The target is the AbiEi antitoxin C-terminal domain-containing protein from Agromyces, and the sequence used here may be just one domain of it. The site mixes nonpolar residues, including several leucines and prolines, with aspartates and glutamates, spread over loops, helices and strands.

Target sequence: MARLPAVLRTDDLPLPELCAARLDGELMAIGGGWCPVDEPDLPALRAAAVAPVSPGRLIVERRSAAWVHGALPAPPAVAEYCIPYADRGSSWIDPSCIVREVVIEAAEVVEIGGIRCTTPTRTGFDLLRDAEADDAEVAWVVGALLETTPGLDERLRTRVAAAHRLPHKSRALARLEAAVRQPSLTR

The starting design is a 68-residue minibinder: PLPYSEEQAKRLARHDIRNIVAVLADPGSSPQERRRAELYLRLLRPFAARYGLDAFLERERERERRRH

Structure prediction before any mutation:
Amino acid sequence: MARLPAVLRTDDLPLPELCAARLDGELMAIGGGWCPVDEPDLPALRAAAVAPVSPGRLIVERRSAAWVHGALPAPPAVAEYCIPYADRGSSWIDPSCIVREVVIEAAEVVEIGGIRCTTPTRTGFDLLRDAEADDAEVAWVVGALLETTPGLDERLRTRVAAAHRLPHKSRALARLEAAVRQPSLTR
Amino acid sequence: PLPYSEEQAKRLARHDIRNIVAVLADPGSSPQERRRAELYLRLLRPFAARYGLDAFLERERERERRRH
């Protein structure tokens, strides 16, 4: 682990000190914590900001992972994690986050700043197949992932095509095609 | 209010002090690590003073100086 964390929480400094430092302009809020205002905004910082409080079984996924990978300007209000079925424990879950039990392979998980996160391919796949999410929003987020990750469009096409019994596969493909056709937002 | 007992707060402060001082004393620390350590030391001082840990801080600085 890094000797000094980039993201501070109340188990690093008491809340009044964190709040005072933020008001003084030395720390800024990021995800569920605070970081120095001069920290580079890179995936490792973002991963630290969404790191689960629970033991290391949880994997950052979907919109939280998209933010870590640089596809979103801000983290989702509710952190999103998954856990492999083999690692599931008691049913208690922190009400400030969403945890899904999933089938996931080790190759679909990457470690960023010591935090387990879905790869860009798995992140995009999970977003494309999210039945609860708005089509235009999914296309926008996936489009941003495509811009940050060379070759991801082909990997996503392959991943969707290989998925057995994927509900609404045609919707997932339509979302991907919309994402591919979007104009670049970064210019 | 503090989320934990005074004993837990003192343990936290000592742990933080050791980590900060180690980074500042280590010639291998990057400029970014040093800036972070200097900031965190500045943020920690009122907290450390609140729990009577200024002498501990100075002892740790001396110990680390001798190691490097």
């Amino acid at each position: 682990m890094a000797r000094l964390p980039a993201v501070l929480r109340t188990d690093d400094l008491p809340l009044p000190e964190l709040c005072a430092a933020r008001l003084d302009g030395e720390l800024m809020a990021i995800g569920g914590g605070w970081c120095p205002v001069d920290e580079p905004d890179l995936p490792a910082l973002r991963a630290a900001a969404v790191a689960p409080v629970s033991p290391g079984r949880l994997i950052v996924e979907r919109r939280s992972a998209a933010w870590v990978h640089g596809a979103l300007p801000a983290p989702p209000a509710v952190a999103e994690y998954c856990i492999p079925y083999a690692d599931r424990g008691s049913s208690w879950i922190d009400p400030s986050c969403i945890v899904r039990e999933v089938v996931i392979e080790a190759a679909e998980v990457v470690e960023i700043g010591g935090i387990r996160c879905t790869t860009p391919t798995r992140t995009g796949f999970d977003l494309l197949r999210d039945a609860e999410a708005d089509d235009a929003e999914v296309a926008w987020v996936v489009g941003a992932l495509l811009e940050t990750t060379p070759g991801l469009d082909e990997r996503l096409r392959t991943r969707v095509a290989a998925a057995h019994r994927l509900p609404h596969k045609s919707r997932a493909l339509a979302r991907l095609e919309a994402a591919v056709r979007q104009p670049s937002l970064t210019r | 209010p503090l989320p934990y007992s005074e004993e837990q707060a003192k343990r936290l402060a000592r742990h933080d002090i050791r980590n900060i001082v180690a980074v500042l004393a280590d010639p291998g620390s990057s400029p970014q690590e040093r800036r972070r350590a200097e900031l965190y030391l500045r943020l920690l001082r009122p907290f450390a003073a609140r729990y009577g840990l200024d002498a501990f801080l100075e002892r740790e600085r001396e110990r680390e100086r001798r190691r490097h």

All structures and binding outcomes here come from computation rather than measurement. Each variant is made from the best design so far, called the template, and compared with it.

Q: What does Leu43Ile do in the binder's second helix?

A: Predicted binding is stronger, and the variant becomes the template. Leu43 sits against the target's Leu13, Ala21 and Leu27, while isoleucine keeps Ala21 and Leu27 and trades Leu13 for Glu26. The binder's Leu12 and Phe47 now reach target Leu13, and its Leu39 lets go of target Glu26. Isoleucine has the same size as leucine but branches nearer the backbone, which may fit this largely nonpolar patch better.

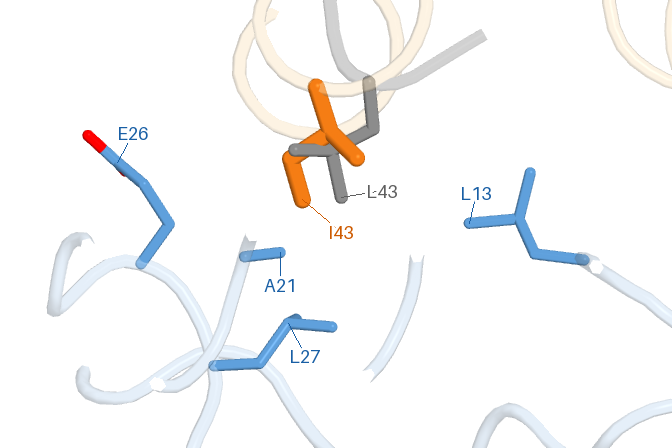
Leu43Ile beside target Leu13, Ala21, Glu26 and Leu27, with the old side chain gray, the new one orange and the target's residues blue. The close-ups each come from a single predicted structure, whose polar contacts are dashed; a bond that most other predictions lack is treated as absent in the text.

Q: How does Arg34Lys, also in the second helix, compare?

A: It ranks about level, so the template stays. Neither residue holds a lasting contact with the target, and the positive charge is preserved, so little changes at the interface.

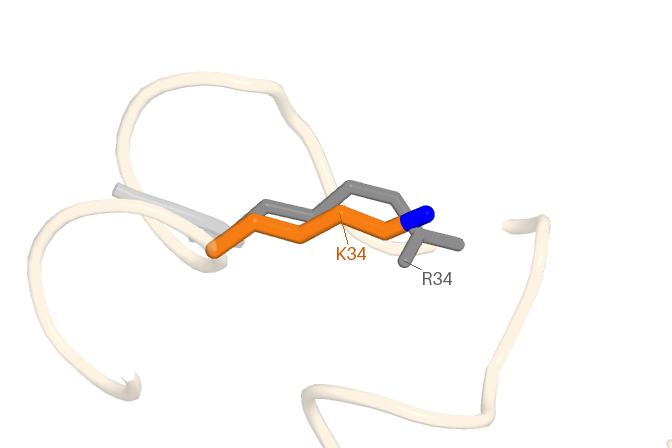
Arg34Lys, with no target residue close enough to be drawn.

Q: What about Arg36Phe, two residues along?

A: This edit is predicted to diminish binding sharply and is dropped. Arg36 donates a hydrogen bond to the backbone of target Leu4, rests against Leu4 and Ala6, and forms a salt bridge with Glu39. The variant cannot be placed on the target with confidence, so its contacts are unknown. A phenyl ring has neither charge nor a hydrogen-bond donor, which is a likely reason for the loss.

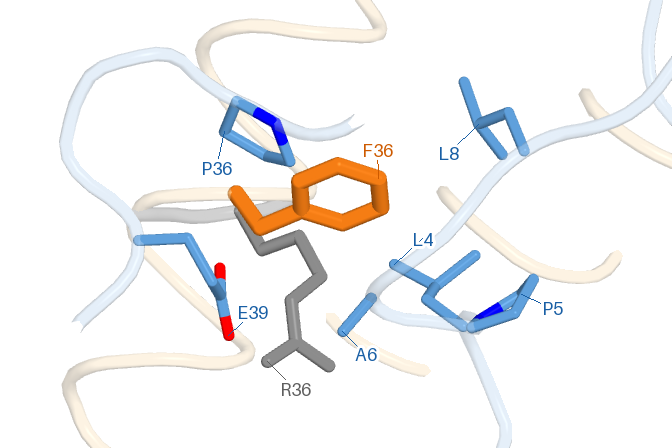
Arg36Phe overlaid on the template's pose, near target Leu4, Ala6 and Glu39.

Q: How does Tyr40Leu fare, one helical turn further on?

A: It ranks far lower and is set aside. Tyr40 lies against the target's Leu4, Leu8 and Pro36 and hydrogen-bonds to the backbone of Pro5. With leucine, no reliable binding arrangement emerges. Leucine is nonpolar but lacks both the broad ring and the hydroxyl, and either could matter.

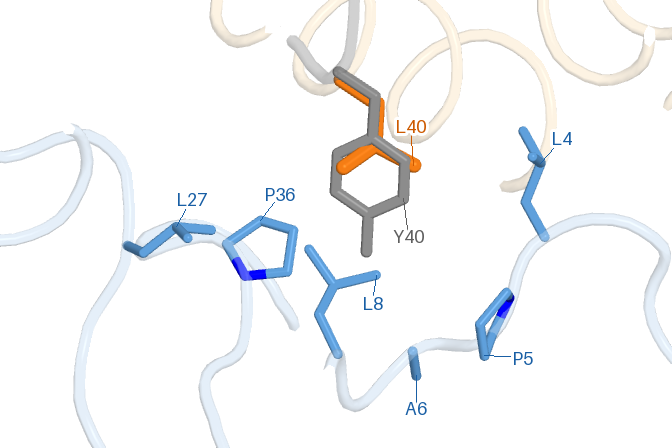
Tyr40Leu among target Leu4, Pro5, Leu8 and Pro36.

Q: What happens with Arg36Tyr?

A: Predicted binding is much weaker, and the template is retained. The model is unsure where this variant sits, so nothing can be said of what replaces arginine's links to target Leu4, Ala6 and Glu39. Tyrosine can donate a hydrogen bond, but it is rigid and neutral, and apparently cannot stand in for a flexible, positive side chain here.

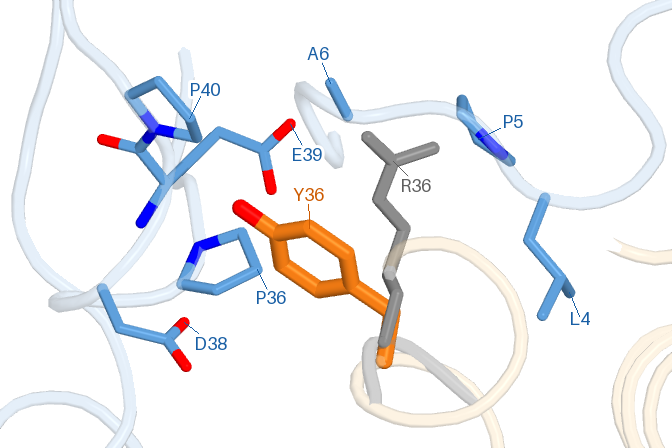
Arg36Tyr overlaid on the template's pose, near target Leu4, Ala6 and Glu39.

Q: Further along the second helix, what does Pro46Arg do?

A: It is predicted to boost binding, and it is carried forward in the new template. Pro46 has no stable contact with the target, whereas arginine forms a salt bridge with target Glu26. Elsewhere, binder Arg35 pairs with target Asp38 and binder Leu39 regains target Glu26, while binder Ile43 and Phe47 lose target Glu26 and Leu13, respectively. The added charge pair plausibly helps on this acidic surface. Removing a proline may also steady the helix, and this variant cannot separate the two effects.

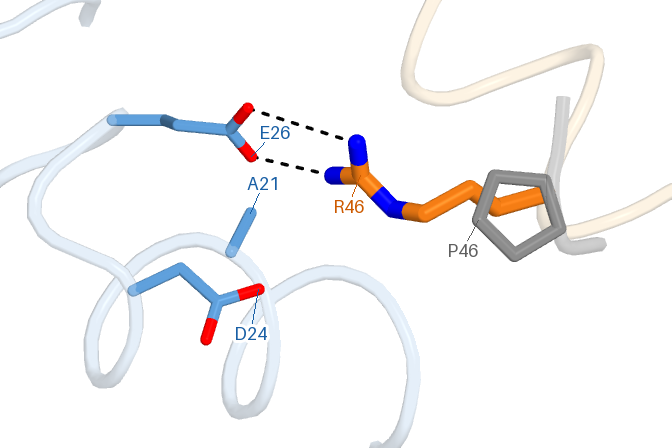
Pro46Arg near target Ala21, Asp24 and Glu26.

Q: What is the effect of Gln32Asn, near the start of that helix?

A: Predicted binding is essentially unchanged, and the edit is not kept. Gln32 hydrogen-bonds to target Glu39 and leans on Glu39 and Pro40. The shorter asparagine retains the hydrogen bond without the packing, which suggests that the packing is dispensable.

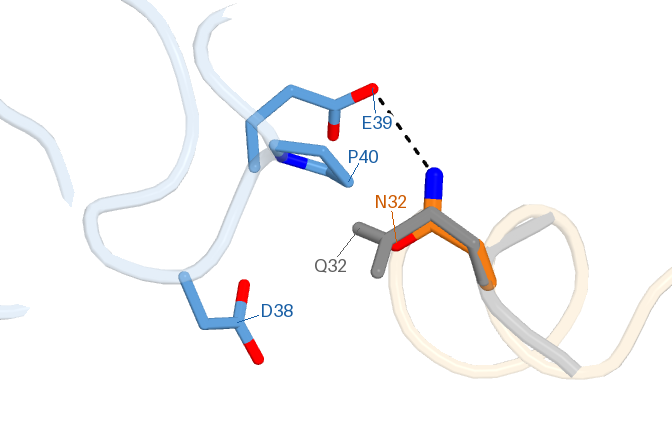
Gln32Asn near target Asp38, Glu39 and Pro40.

Q: How does Ile43Ser turn out?

A: The variant is far inferior by the score and is discarded. In the template, Ile43 nestles against the target's Ala21 and Leu27, but the serine variant has no dependable modelled position. A small polar side chain would probably leave this nonpolar patch poorly covered.

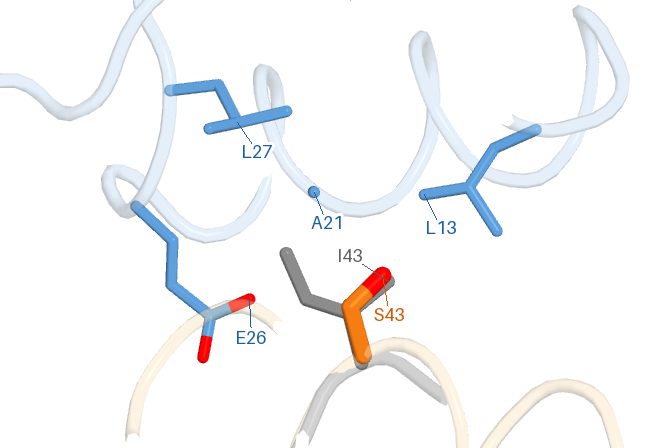
Ile43Ser overlaid on the template's pose, near target Leu13, Ala21, Glu26 and Leu27.

Q: And Gln32Thr?

A: It ranks roughly the same, leaving the template in place. Threonine touches target Pro40 but gives up glutamine's hydrogen bond and packing with Glu39. Taken with the asparagine result, this suggests that binder position 32 is tolerant, since either the hydrogen bond or the contact with Pro40 can go at no clear cost.

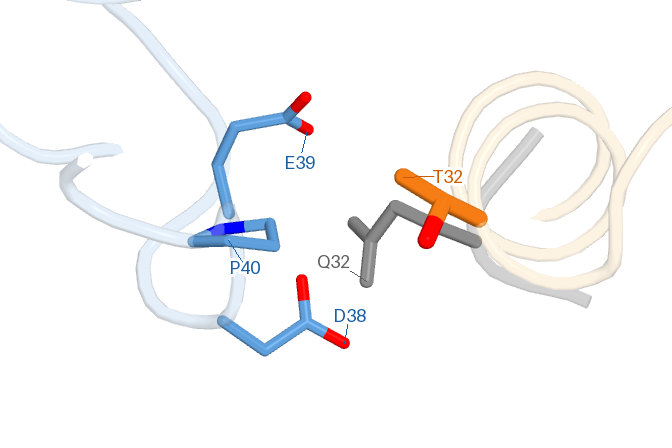
Gln32Thr near target Asp38, Glu39 and Pro40.

Q: What comes of Ile43Val?

A: Predicted binding is weaker, so isoleucine stays. Valine keeps the contact with target Ala21 but loses Leu27. Binder Pro3 picks up target Pro14, and binder Arg46 gains a salt bridge to target Asp24, without making up the difference. Valine branches like isoleucine but is one carbon smaller, so reach seems to matter as well as shape.

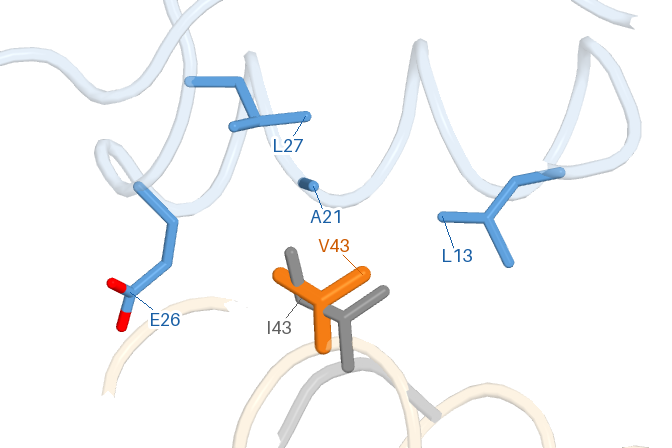
Ile43Val near target Leu13, Ala21, Glu26 and Leu27.

Q: What does Pro3Glu do in the binder's N-terminal loop?

A: The variant is superior by the score and takes over as the template. Binder Pro3 only grazes the target's Pro14 and Pro16, while glutamate settles against Pro16. Binder Ile43 also gains target Glu17, and binder Arg50 gains target Pro16. The new carboxylate lies close to target Glu17, and like charges ordinarily repel, so the benefit may come from closer packing that outweighs the repulsion.

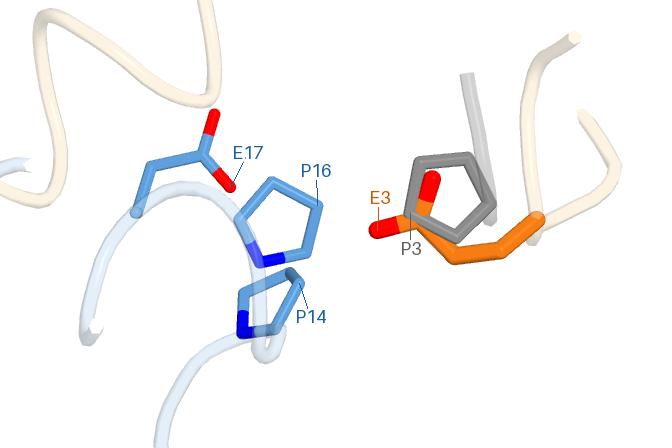
Pro3Glu near target Pro14, Pro16 and Glu17.

Q: Back in the second helix, how does Tyr40Ser compare?

A: It is predicted to diminish binding greatly and is not adopted. In this template, Tyr40 covers target Leu4, Leu8 and Pro36 and hydrogen-bonds to the backbone of both Pro5 and Ala6. The serine variant yields no trustworthy picture of the complex. Since neither a small hydroxyl-bearing residue nor leucine substitutes, the site probably wants tyrosine's bulk and reach, perhaps together with its polar tip.

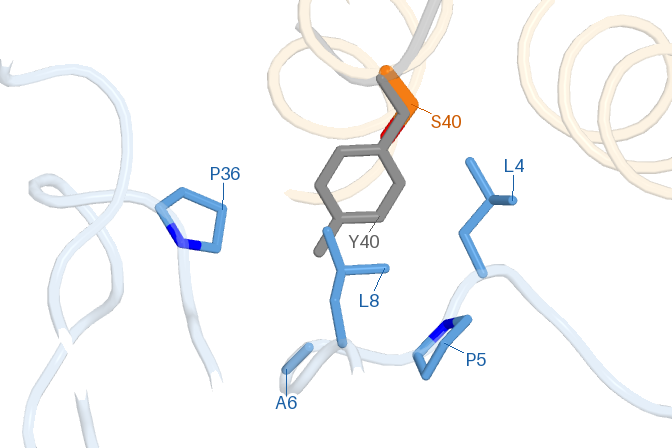
Tyr40Ser overlaid on the template's pose, near target Leu4, Pro5, Ala6, Leu8 and Pro36.

Q: What is the result of Arg36His?

A: It ranks lower, and arginine is kept. Histidine rests on the target's Pro36 and Glu39 and hydrogen-bonds to Asp38. Gone are arginine's hydrogen bond to the Leu4 backbone, its contact with Ala6 and its salt bridge to Glu39. Binder Tyr40 also loses its hydrogen bond to target Ala6. Histidine's new contacts may soften the loss, but none of the ring-bearing replacements appears to match arginine's combination of length and charge.

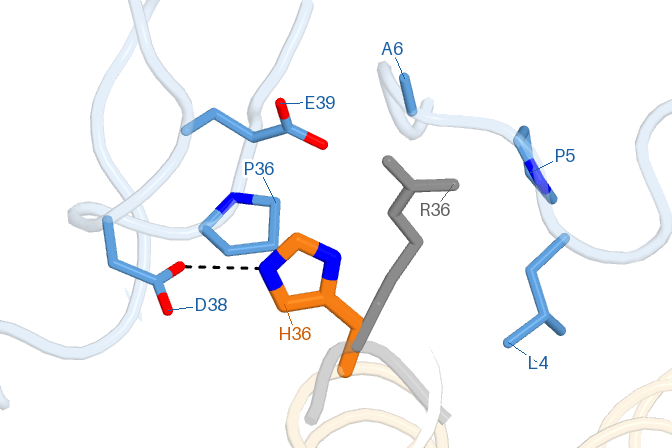
Arg36His near target Leu4, Ala6, Pro36, Asp38 and Glu39.

Q: In the binder's first helix, how does Leu12Lys fare?

A: Predicted binding is far weaker, and the template stands. Leu12 lies against target Pro14, whereas lysine forms a salt bridge with target Asp12. Binder Tyr4 also loses target Pro14, and binder Glu3 moves away from target Pro16 and Glu17. The likely reading is that nonpolar packing around these prolines, perhaps supporting the binder's N-terminal loop, is worth more than the new charge pair.

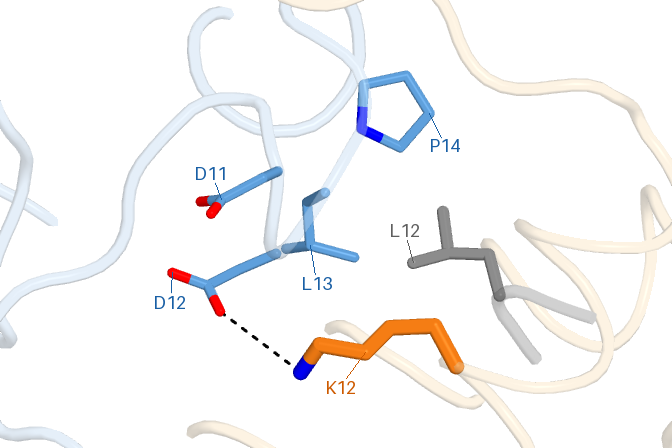
Leu12Lys near target Asp11, Asp12, Leu13 and Pro14.

Q: What does Ile43Val do now that the template carries Glu3?

A: It ranks much lower and is again left out. Ile43 here touches the target's Leu13, Glu17, Ala21 and Leu27, of which valine retains only Ala21. Binder Arg46 gains a salt bridge to target Asp24, and binder Arg50 shifts its packing from target Pro16 to Glu17. Binder Leu12 loses target Pro14, and binder Glu3 is no longer close to target Glu17. The penalty is larger than before, perhaps because isoleucine has more packing to lose in this template.

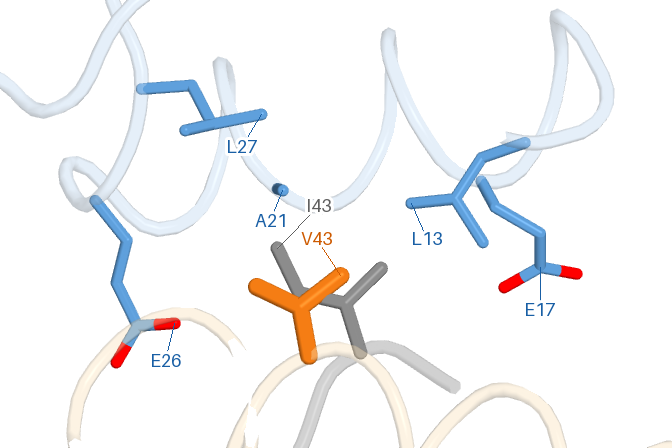
Ile43Val near target Leu13, Glu17, Ala21, Glu26 and Leu27.

Q: What happens when Glu3Lys reverses the charge in the N-terminal loop?

A: The variant is inferior by the score, so glutamate remains. Lysine removes the like-charge pairing with target Glu17, yet it makes no persistent contact of its own, and both it and binder Arg50 are out of touch with target Pro16. Among the residues tried at binder position 3, the ranking seems to follow packing on Pro16 more than charge matching.

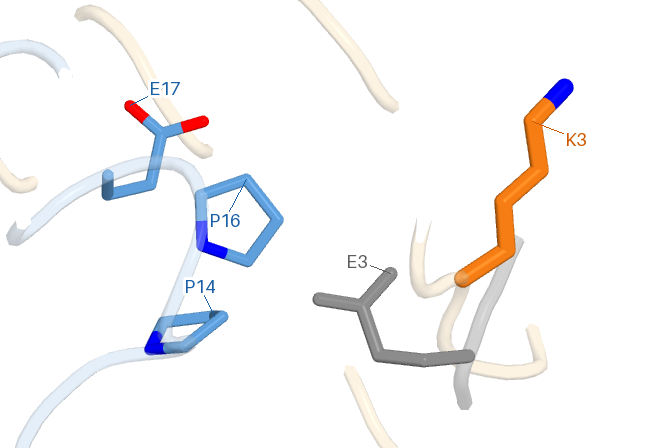
Glu3Lys near target Pro14, Pro16 and Glu17.

Q: How does Glu33Lys, in the second helix, compare?

A: There is no clear change in predicted binding, and the edit is not carried forward. Glu33 has no sustained contact with the target, and lysine merely brushes target Leu4, while binder Arg36 gains a contact with target Pro5. Position 33 seems too peripheral for its charge to count.

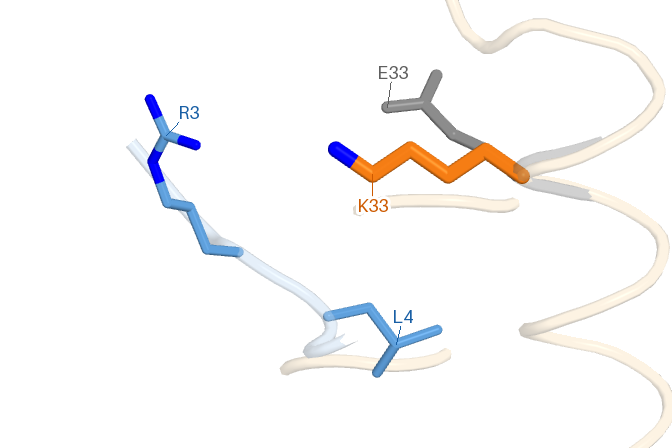
Glu33Lys near target Arg3 and Leu4.

Q: Which design is best overall?

A: It is the template carrying Leu43Ile, Pro46Arg and Pro3Glu. It ranks far higher than the starting design, and its interface is predicted with confidence.

Final sequence: PLEYSEEQAKRLARHDIRNIVAVLADPGSSPQERRRAELYLRILRRFAARYGLDAFLERERERERRRH

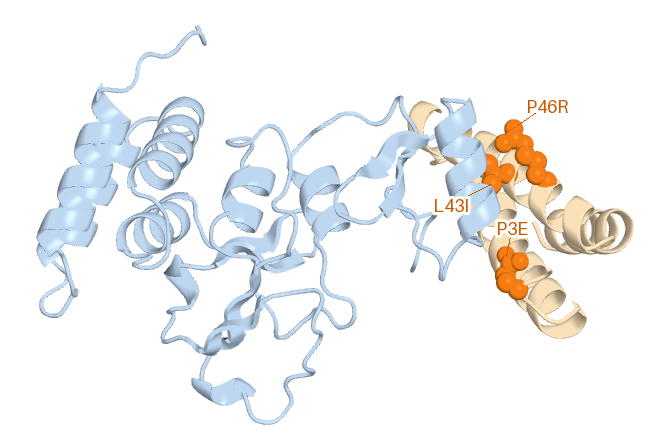
The whole final complex, with the target pale blue, the binder pale orange and the side chains that differ from the start as orange spheres.

Q: What does this target want from a binder?

A: The predictions favor a helix anchored by Arg36, Tyr40 and Ile43. Position 36 wants a long, positive donor that can reach the target's Leu4 backbone and Glu39. Position 40 wants a large ring against target Leu4, Leu8 and Pro36, and tyrosine also supplies hydrogen bonds to the target's backbone. Position 43 wants a nonpolar side chain big enough to span target Ala21 and Leu27, with isoleucine the best of those tried.

Around this core, the predictions favor Arg46 opposite target Glu26, Leu12 against target Pro14, and Glu3 against target Pro16. The binder's Arg35, Arg42 and Arg50 also pair with the target's Asp38, Glu26 and Glu17, respectively, though no variant tests them. Binder positions 32, 33 and 34 tolerate the edits tried.

The predictions argue against rings at binder position 36, smaller side chains at 40 or 43, and lysine at 3 or 12. Even on this acidic site, added positive charge is disfavored where it costs packing against the target's prolines.